Client: What surface does this minibinder cover on its target, small ribosomal subunit protein bS16?

The target sequence: MVRLRMKSFGRRHRPFFRICAMDIRSPRDGRAIEELGHHDPMVRNVDARTVLNVSRIRYWLSVGAQPSDKVQALLNRYKITKPAPGEHWEVPEAPAATPAPASLSQAPAAAPTAPSAS

The starting binder: PSPEDREENREIIDVFADHFEYYAAEAAKNGEFSEEALIFVSGTHDFFKDSPDALFMELLKANMDRMRANYGDDPEAMRAAIDLLEKRIALRQ

A model of the two together, with the target as the first chain:
């Protein structure tokens, strides 16, 4: 299971947080699956304090990732929700039905039958 | 809240309480907040304003516990520093 968590990271009287996709079995200080953004309360411009990769966050929500209480509050503030049924979860991908496994779905005769395990 | 959410909340509160302690001590010594302290107060308010009320109350308790641990022998200095922080938080609602 994947959770969207806020992890503290900072030094010398400076708070800093990262928003991360984490495996639920991972230790708190373990490696994130993906860094999805950060929050720096010390940035003077309020609008620049939070940086979020919205498309990646929406992807993780679409596959059932559960945000922590604090991450959920940020998602609510910025109105980030999981995609509606039929909506693509990545901006560059068209809603074509075939690219769930990306471009490789169209080349199964070449790639999967060749022993690429070398 | 799940155990992971509880642990995350504790880490967040500890970060903010530690920095409140630092800036409160600075303000008590100098009689005023520095610009960095004011930015931190503004950032704290913004961070917690749409959080659950229980989380904000935990932050206030952690601030008071740290101030008591460091300034309990001088209650007027502790009260002055806490008042400055609370006034700044309240003005930024």
């Amino acid at each position: 299971m994947v959770r969207l968590r806020m992890k503290s990271f900072g030094r010398r009287h400076r708070p800093f947080f990262r928003i991360c996709a984490m495996d639920i079995r991972s230790p708190r200080d373990g490696r994130a699956i993906e860094e999805l953004g950060h929050h720096d309360p010390m940035v003077r411009n309020v609008d620049a304090r939070t940086v979020l990769n919205v498309s990646r966050i929406r992807y993780w929500l679409s596959v059932g990732a559960q945000p922590s209480d604090k991450v959920q509050a940020l998602l609510n503030r910025y109105k980030i929700t999981k995609p509606a049924p039929g909506e693509h979860w990545e901006v560059p991908e068209a809603p074509a039905a075939t690219p769930a496994p990306a471009s490789l779905s169209q080349a199964p005769a070449a790639a999967p039958t060749a022993p690429s395990a070398s | 809240p799940s155990p992971e959410d509880r642990e995350e909340n504790r880490e967040i509160i500890d970060v903010f309480a530690d920095h409140f302690e630092y800036y409160a001590a600075e303000a008590a010594k100098n009689g005023e907040f520095s610009e960095e302290a004011l930015i931190f107060v503004s950032g704290t308010h913004d961070f917690f304003k749409d959080s659950p009320d229980a989380l904000f109350m935990e932050l206030l308790k952690a601030n008071m516990d740290r101030m008591r641990a460091n300034y309990g022998d001088d209650p007027e200095a502790m009260r002055a520093a806490i008042d400055l922080l609370e006034k700044r938080i309240a003005l930024r609602q």

Consultant: It covers a nonpolar patch formed by target M6, P15, F17, P41 and M42, bordered by basic residues including R3, R28, R44, R49, K70 and R77. The binder's first two helices lie across it. All structures and outcomes here come from computational prediction, and real binding may differ.

Client: What happens with H19Q and S42D in the binder?

Consultant: The pair is computed to be favorable and becomes the baseline. In helix 1, Q19 keeps histidine's hydrogen bond to the target H13 backbone. In helix 2, D42 turns a hydrogen bond with target R49 into a salt bridge. Binder E11 and Y23 also pick up target S8 and M42, respectively. Neither substitution can be credited alone.

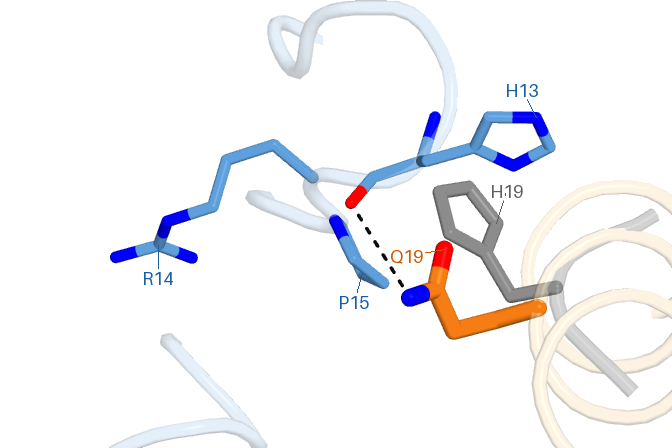
H19Q beside target H13, R14 and P15, with the old side chain gray, the new one orange and target residues blue. Dashes in these pictures mark polar contacts in a single prediction; the description keeps to bonds found in a majority of the models.

Client: How about S2N with E11F?

Consultant: This design is computed to be unfavorable. Loop position 2 only grazes target R3 either way. In helix 1, F11 rests against target S8 and R28, but its ring cannot make glutamate's hydrogen bond to the S8 backbone, which may be the cost.

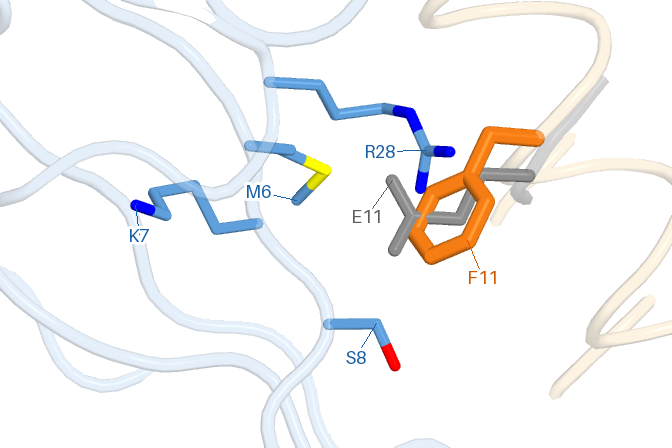
E11F near target M6, K7, S8 and R28.

Client: And E32K with K87L?

Consultant: These are computed to be favorable, so they join H19Q and S42D in the baseline. Neither loop position 32 nor position 87 in helix 4 has a steady target partner, before or after. Elsewhere, binder F47 gains packing on target F17, while binder E36 and S51 lose contacts with target M42 and K70. The contacts don't clearly explain the improvement.

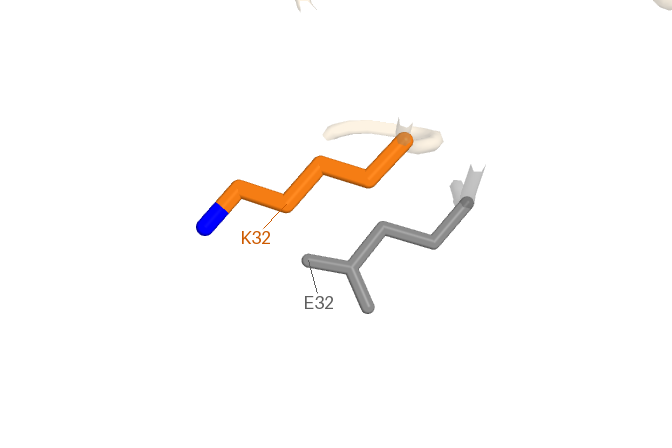
E32K, with no target residue near enough to draw.

Client: What do V15M and D18Q do?

Consultant: Together they are computed to be unfavorable. In helix 1, M15 keeps valine's partners, target P15 and F17, and reaches S8 and G10, while binder E11 loses its hold on S8. Neutral Q18 gives up aspartate's salt bridge to target R12 and hydrogen bond to H13. The added packing apparently doesn't repay these losses.

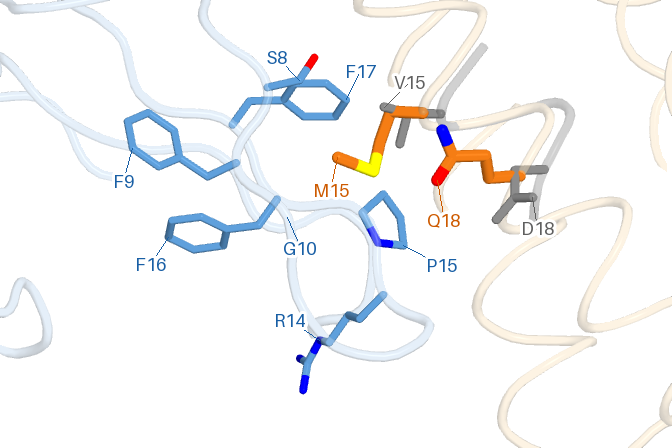
V15M and D18Q with target S8, G10, P15 and F17.

Client: What about P1K and E7Q?

Consultant: The computed effect is about neutral, and the baseline stays. The binder's first residue only brushes target D69 in either form. In helix 1, Q7 still lies against target R28 without the salt bridge, and binder E11 loses its hydrogen bond to target S8. Neither bond seems essential here.

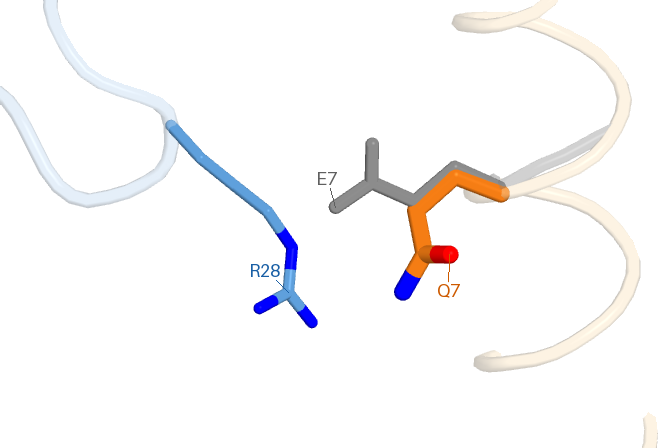
E7Q beside target R28.

Client: How do Y23F and F47R fare?

Consultant: They are computed to be strongly unfavorable. In helix 1, F23 retains tyrosine's contact with target M42. In helix 2, F47 nestles among target M6, F17, H39 and K70, whereas R47 keeps only M6 and H39. Binder D50 also loses its salt bridge to target R77. A positive charge probably suits this partly nonpolar, lysine-flanked site poorly.

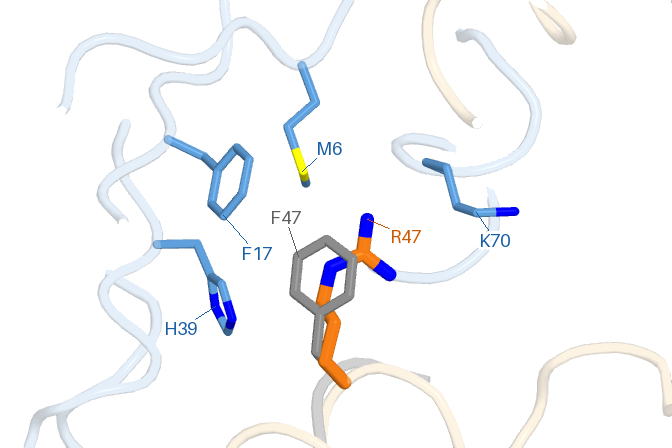
F47R among target M6, F17, H39 and K70.

Client: And E11T with F47E?

Consultant: That combination is also computed to be strongly unfavorable. T11 scarcely reaches target S8, losing the hydrogen bond. E47 hydrogen-bonds to target H39 and T50 and touches R77, but abandons M6, F17 and K70. With either charge faring badly, the missing ring is a plausible common cause.

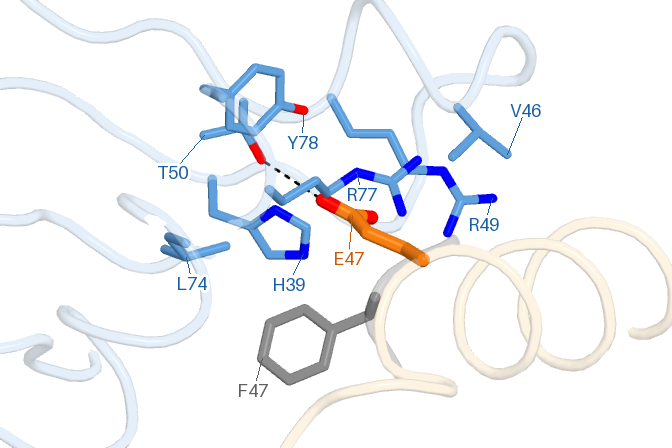
F47E near target H39, T50 and R77, with the old binder overlaid on the new pose.

Client: What comes of D5N and F16Y?

Consultant: The result is computed to be unfavorable. In helix 1, N5 trades a salt bridge with target R3 for a hydrogen bond to the target D69 backbone, removing a like-charge pairing with D69. Y16 keeps phenylalanine's contacts with target F17 and P41, but binder F47 loses F17. The added hydroxyl might disturb that cluster.

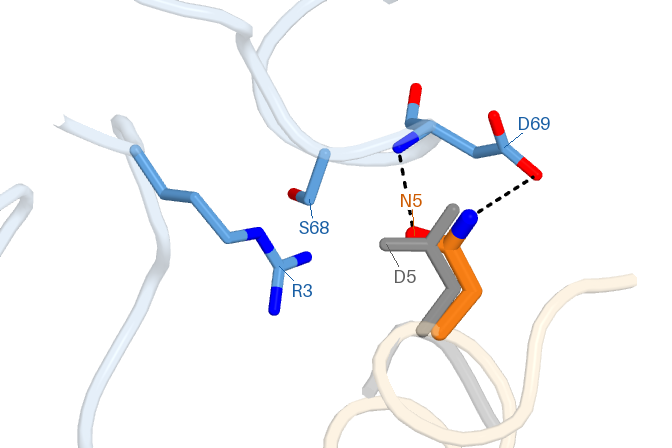
D5N beside target R3, S68 and D69.

Client: How about E8D and D46E?

Consultant: Although both preserve charge, the pair is computed to be unfavorable. In helix 1, the shorter D8 keeps a salt bridge to target R5 but loses hydrogen bonds to the M6 backbone and S68. In helix 2, the longer E46 retains target R77 and touches V46, but no longer bridges to R49. Reach appears to matter alongside charge.

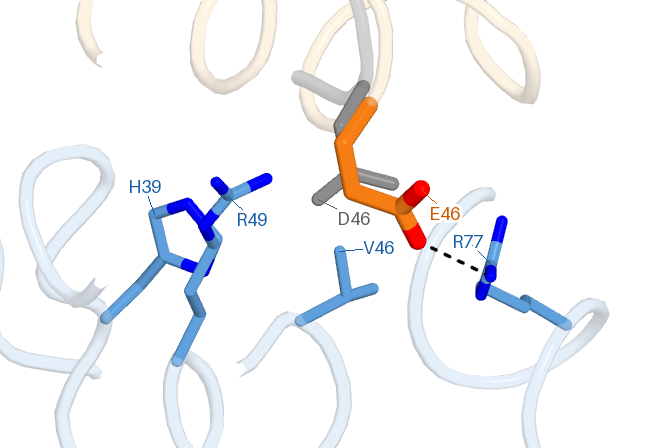
D46E with target H39, V46, R49 and R77.

Client: What is the effect of V15Y and Q19L?

Consultant: It is computed to be strongly unfavorable. Y15 contacts target P15 and F17 as valine does. L19 stays against target H13 and P15 but cannot make glutamine's hydrogen bonds to the H13 and R14 backbone, and binder D18 loses its bond to H13. Bulk at 15, lost polar contacts or both could be responsible.

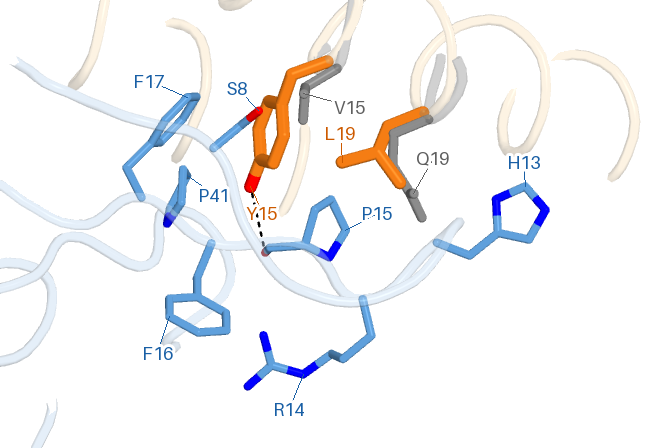
V15Y and Q19L near target H13, R14, P15 and F17.

Client: And G43Y with F47I?

Consultant: This design is computed to be strongly unfavorable. Its placement on the target is too uncertain to read new contacts. In the baseline, G43 in helix 2 sits at the edge of target P41 and R49, one turn from binder F47. Tyrosine might crowd that spot while isoleucine removes the neighboring aromatic surface.

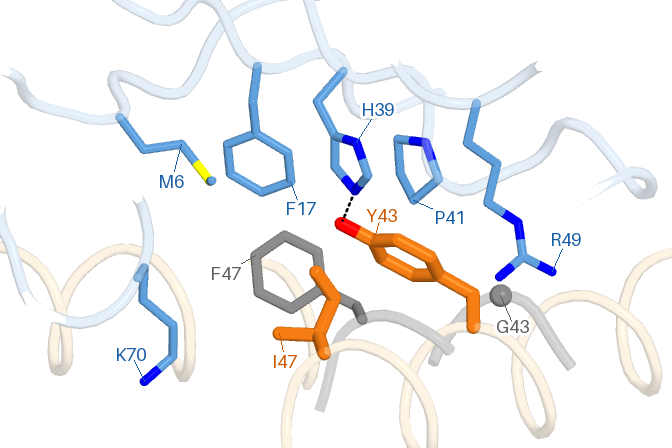
F47I and G43Y with target M6, F17, H39, P41, R49 and K70.

Client: What if G43Y comes with F47W?

Consultant: That too is computed to be strongly unfavorable, again without a reliable binding arrangement. An aromatic ring at 47 is therefore not enough in this combination. Since both designs share G43Y, they can't tell us how isoleucine or tryptophan would do alone.

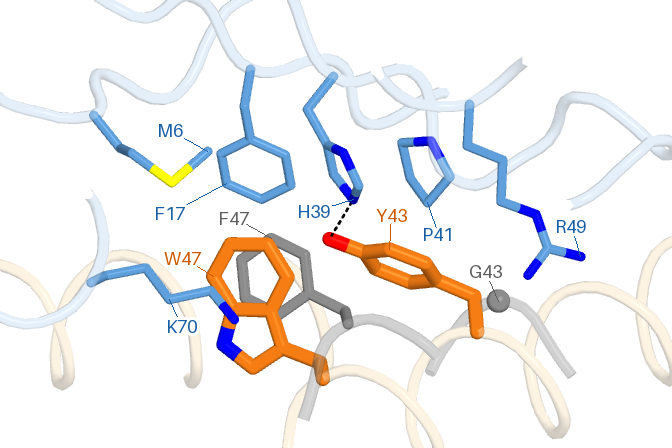
F47W and G43Y with target M6, F17, H39, P41, R49 and K70.

Client: How do Y23F and D50G compare with the baseline?

Consultant: They are computed to be unfavorable. F23 again keeps target M42. In the loop after helix 2, G50 loses aspartate's salt bridge to target R77 and only skims A73, though binder S51 regains its hydrogen bond to target K70. The lost charge or a looser loop may explain it.

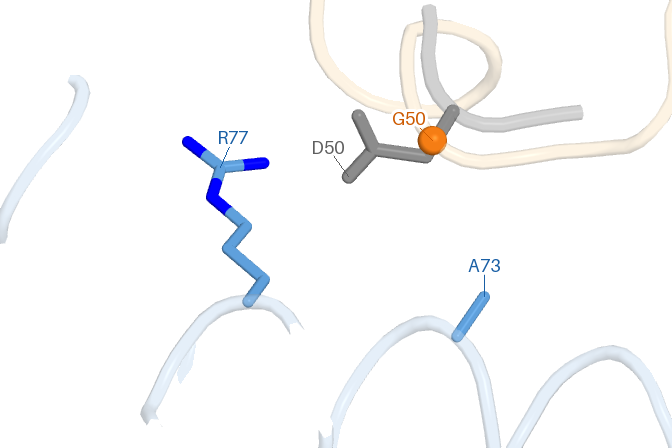
D50G near target A73 and R77.

Client: What about E8Q with V15L?

Consultant: These substitutions are computed to be strongly unfavorable. Q8 retains the hydrogen bond to the target M6 backbone but loses the R5 salt bridge and the bond to S68. L15 touches target P15 but no longer F17, and binder E11 comes away from target S8. Helix 1 seems to seat less well.

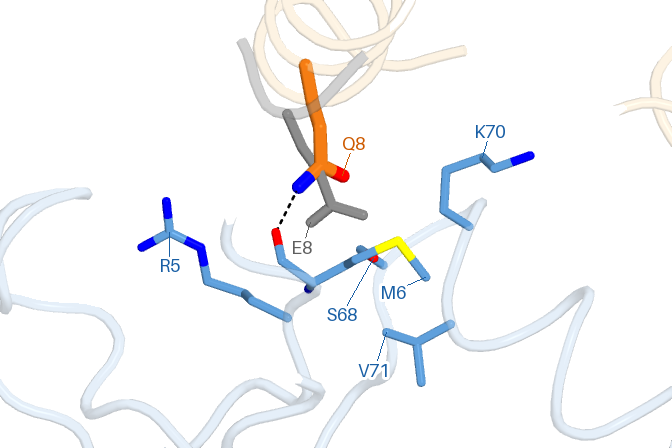
E8Q among target R5, M6 and S68.

Client: And D5N with D42N?

Consultant: Little change is computed, so the baseline stands. N5 again swaps the target R3 salt bridge for a hydrogen bond to the D69 backbone, and N42 hardly reaches target R49. Both salt bridges look dispensable, though new contacts from binder E4 to target R3 and binder E11 to target S8 may compensate.

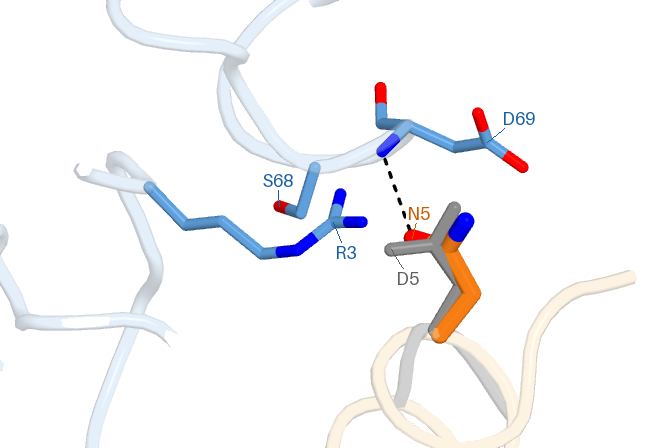
D5N with target R3, S68 and D69.

Client: What do D42Q and G43D give?

Consultant: A design that is computed to be unfavorable. Q42 gives up the salt bridge to target R49, and D43 takes it over, also contacting target H39 and P41. However, binder F16 loses target P41, and binder F47 loses target F17. A side chain at 43 may wedge the nonpolar surfaces apart.

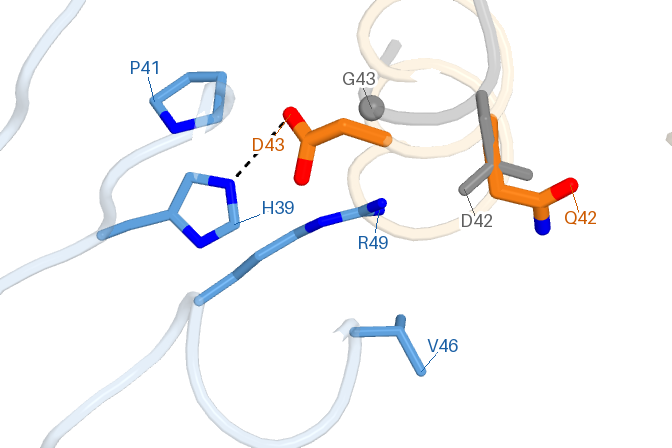
G43D and D42Q beside target H39, P41, V46 and R49.

Client: How about E7D and D46A?

Consultant: Their joint effect is computed to be strongly unfavorable. The shorter D7 has no lasting contact with target R28, and A46 loses the salt bridges to target R49 and R77. Since the design with E7Q tolerates losing the R28 salt bridge, D46A is the likelier cause, though it isn't isolated.

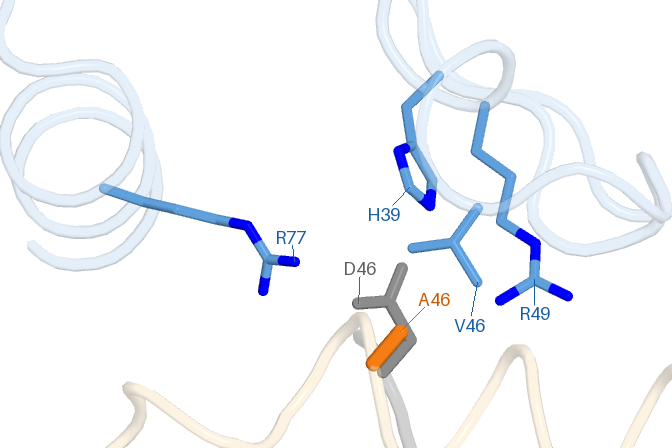
D46A near target H39, V46, R49 and R77.

Client: What happens with Q19G and Y23Q?

Consultant: The pair is computed to be roughly neutral and isn't carried forward. G19 loses glutamine's hydrogen bonds to the target H13 and R14 backbone, and Q23 leaves target M42. Binder D18 gains contacts with target H13, and binder F16 with target P15, perhaps making up the difference.

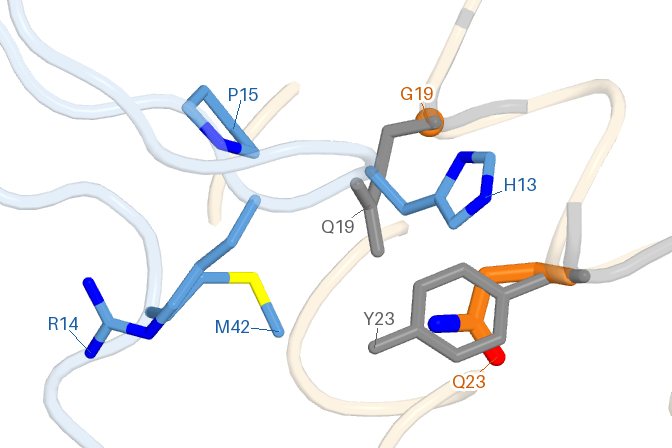
Q19G and Y23Q with target H13, R14, P15 and M42.

Client: And V15Y with D42E?

Consultant: This one is computed to be strongly unfavorable. E42 preserves the salt bridge to target R49. Y15 keeps valine's partners and adds hydrogen bonds to the target F9 and R14 backbone, but binder E8 and E11 lose theirs to the target M6 and S8 backbone. The large ring may gain its contacts by displacing more useful ones.

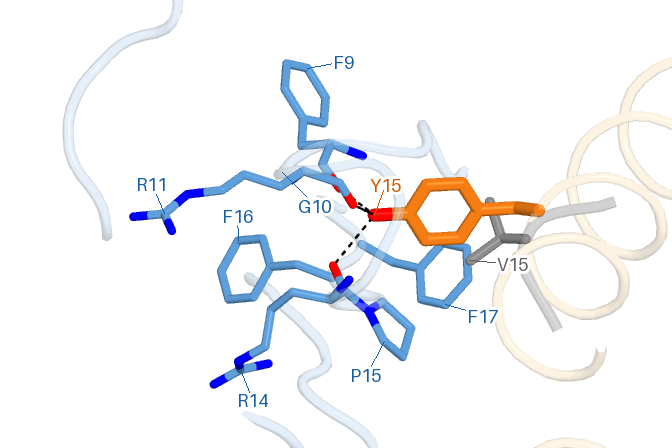
V15Y among target F9, R14, P15 and F17.

Client: Which design is best overall?

Consultant: The one carrying H19Q, E32K, S42D and K87L. It is computed to be far more favorable than the start, with a confidently predicted interface.

Its sequence: PSPEDREENREIIDVFADQFEYYAAEAAKNGKFSEEALIFVDGTHDFFKDSPDALFMELLKANMDRMRANYGDDPEAMRAAIDLLELRIALRQ

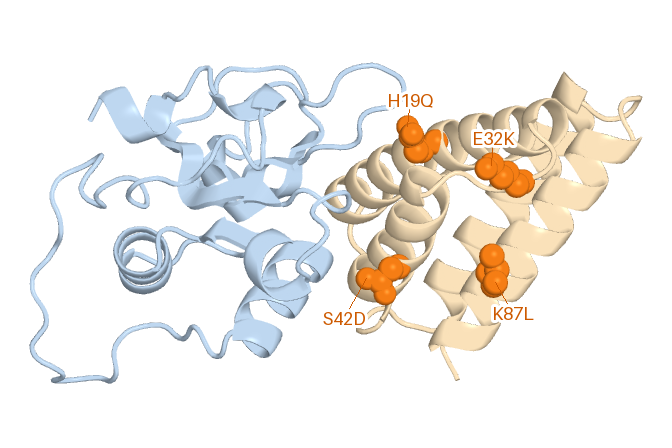
The whole final complex, with the target pale blue, the binder pale orange and side chains that differ from the start as orange spheres.

Client: So what does this target want from a binder?

Consultant: The predictions favor a closely fitted nonpolar center bordered by acids, although paired substitutions leave individual roles inferred. In the center, they favor binder F47 against target M6, F17, H39 and K70, binder F16 against target F17 and P41, a compact valine at 15 and glycine at 43.

Around it, they favor acids of suitable length: binder E8 for target R5, M6 and S68, and binder D46 for target R49 and R77, probably supported by binder E11, D18 and D50. Binder positions 5, 7, 19, 23 and 42 tolerate some substitutions. For predicted binding, avoid charge at 47, larger side chains at 15 or 43, and changes to the length or charge of the acids at 8 and 46.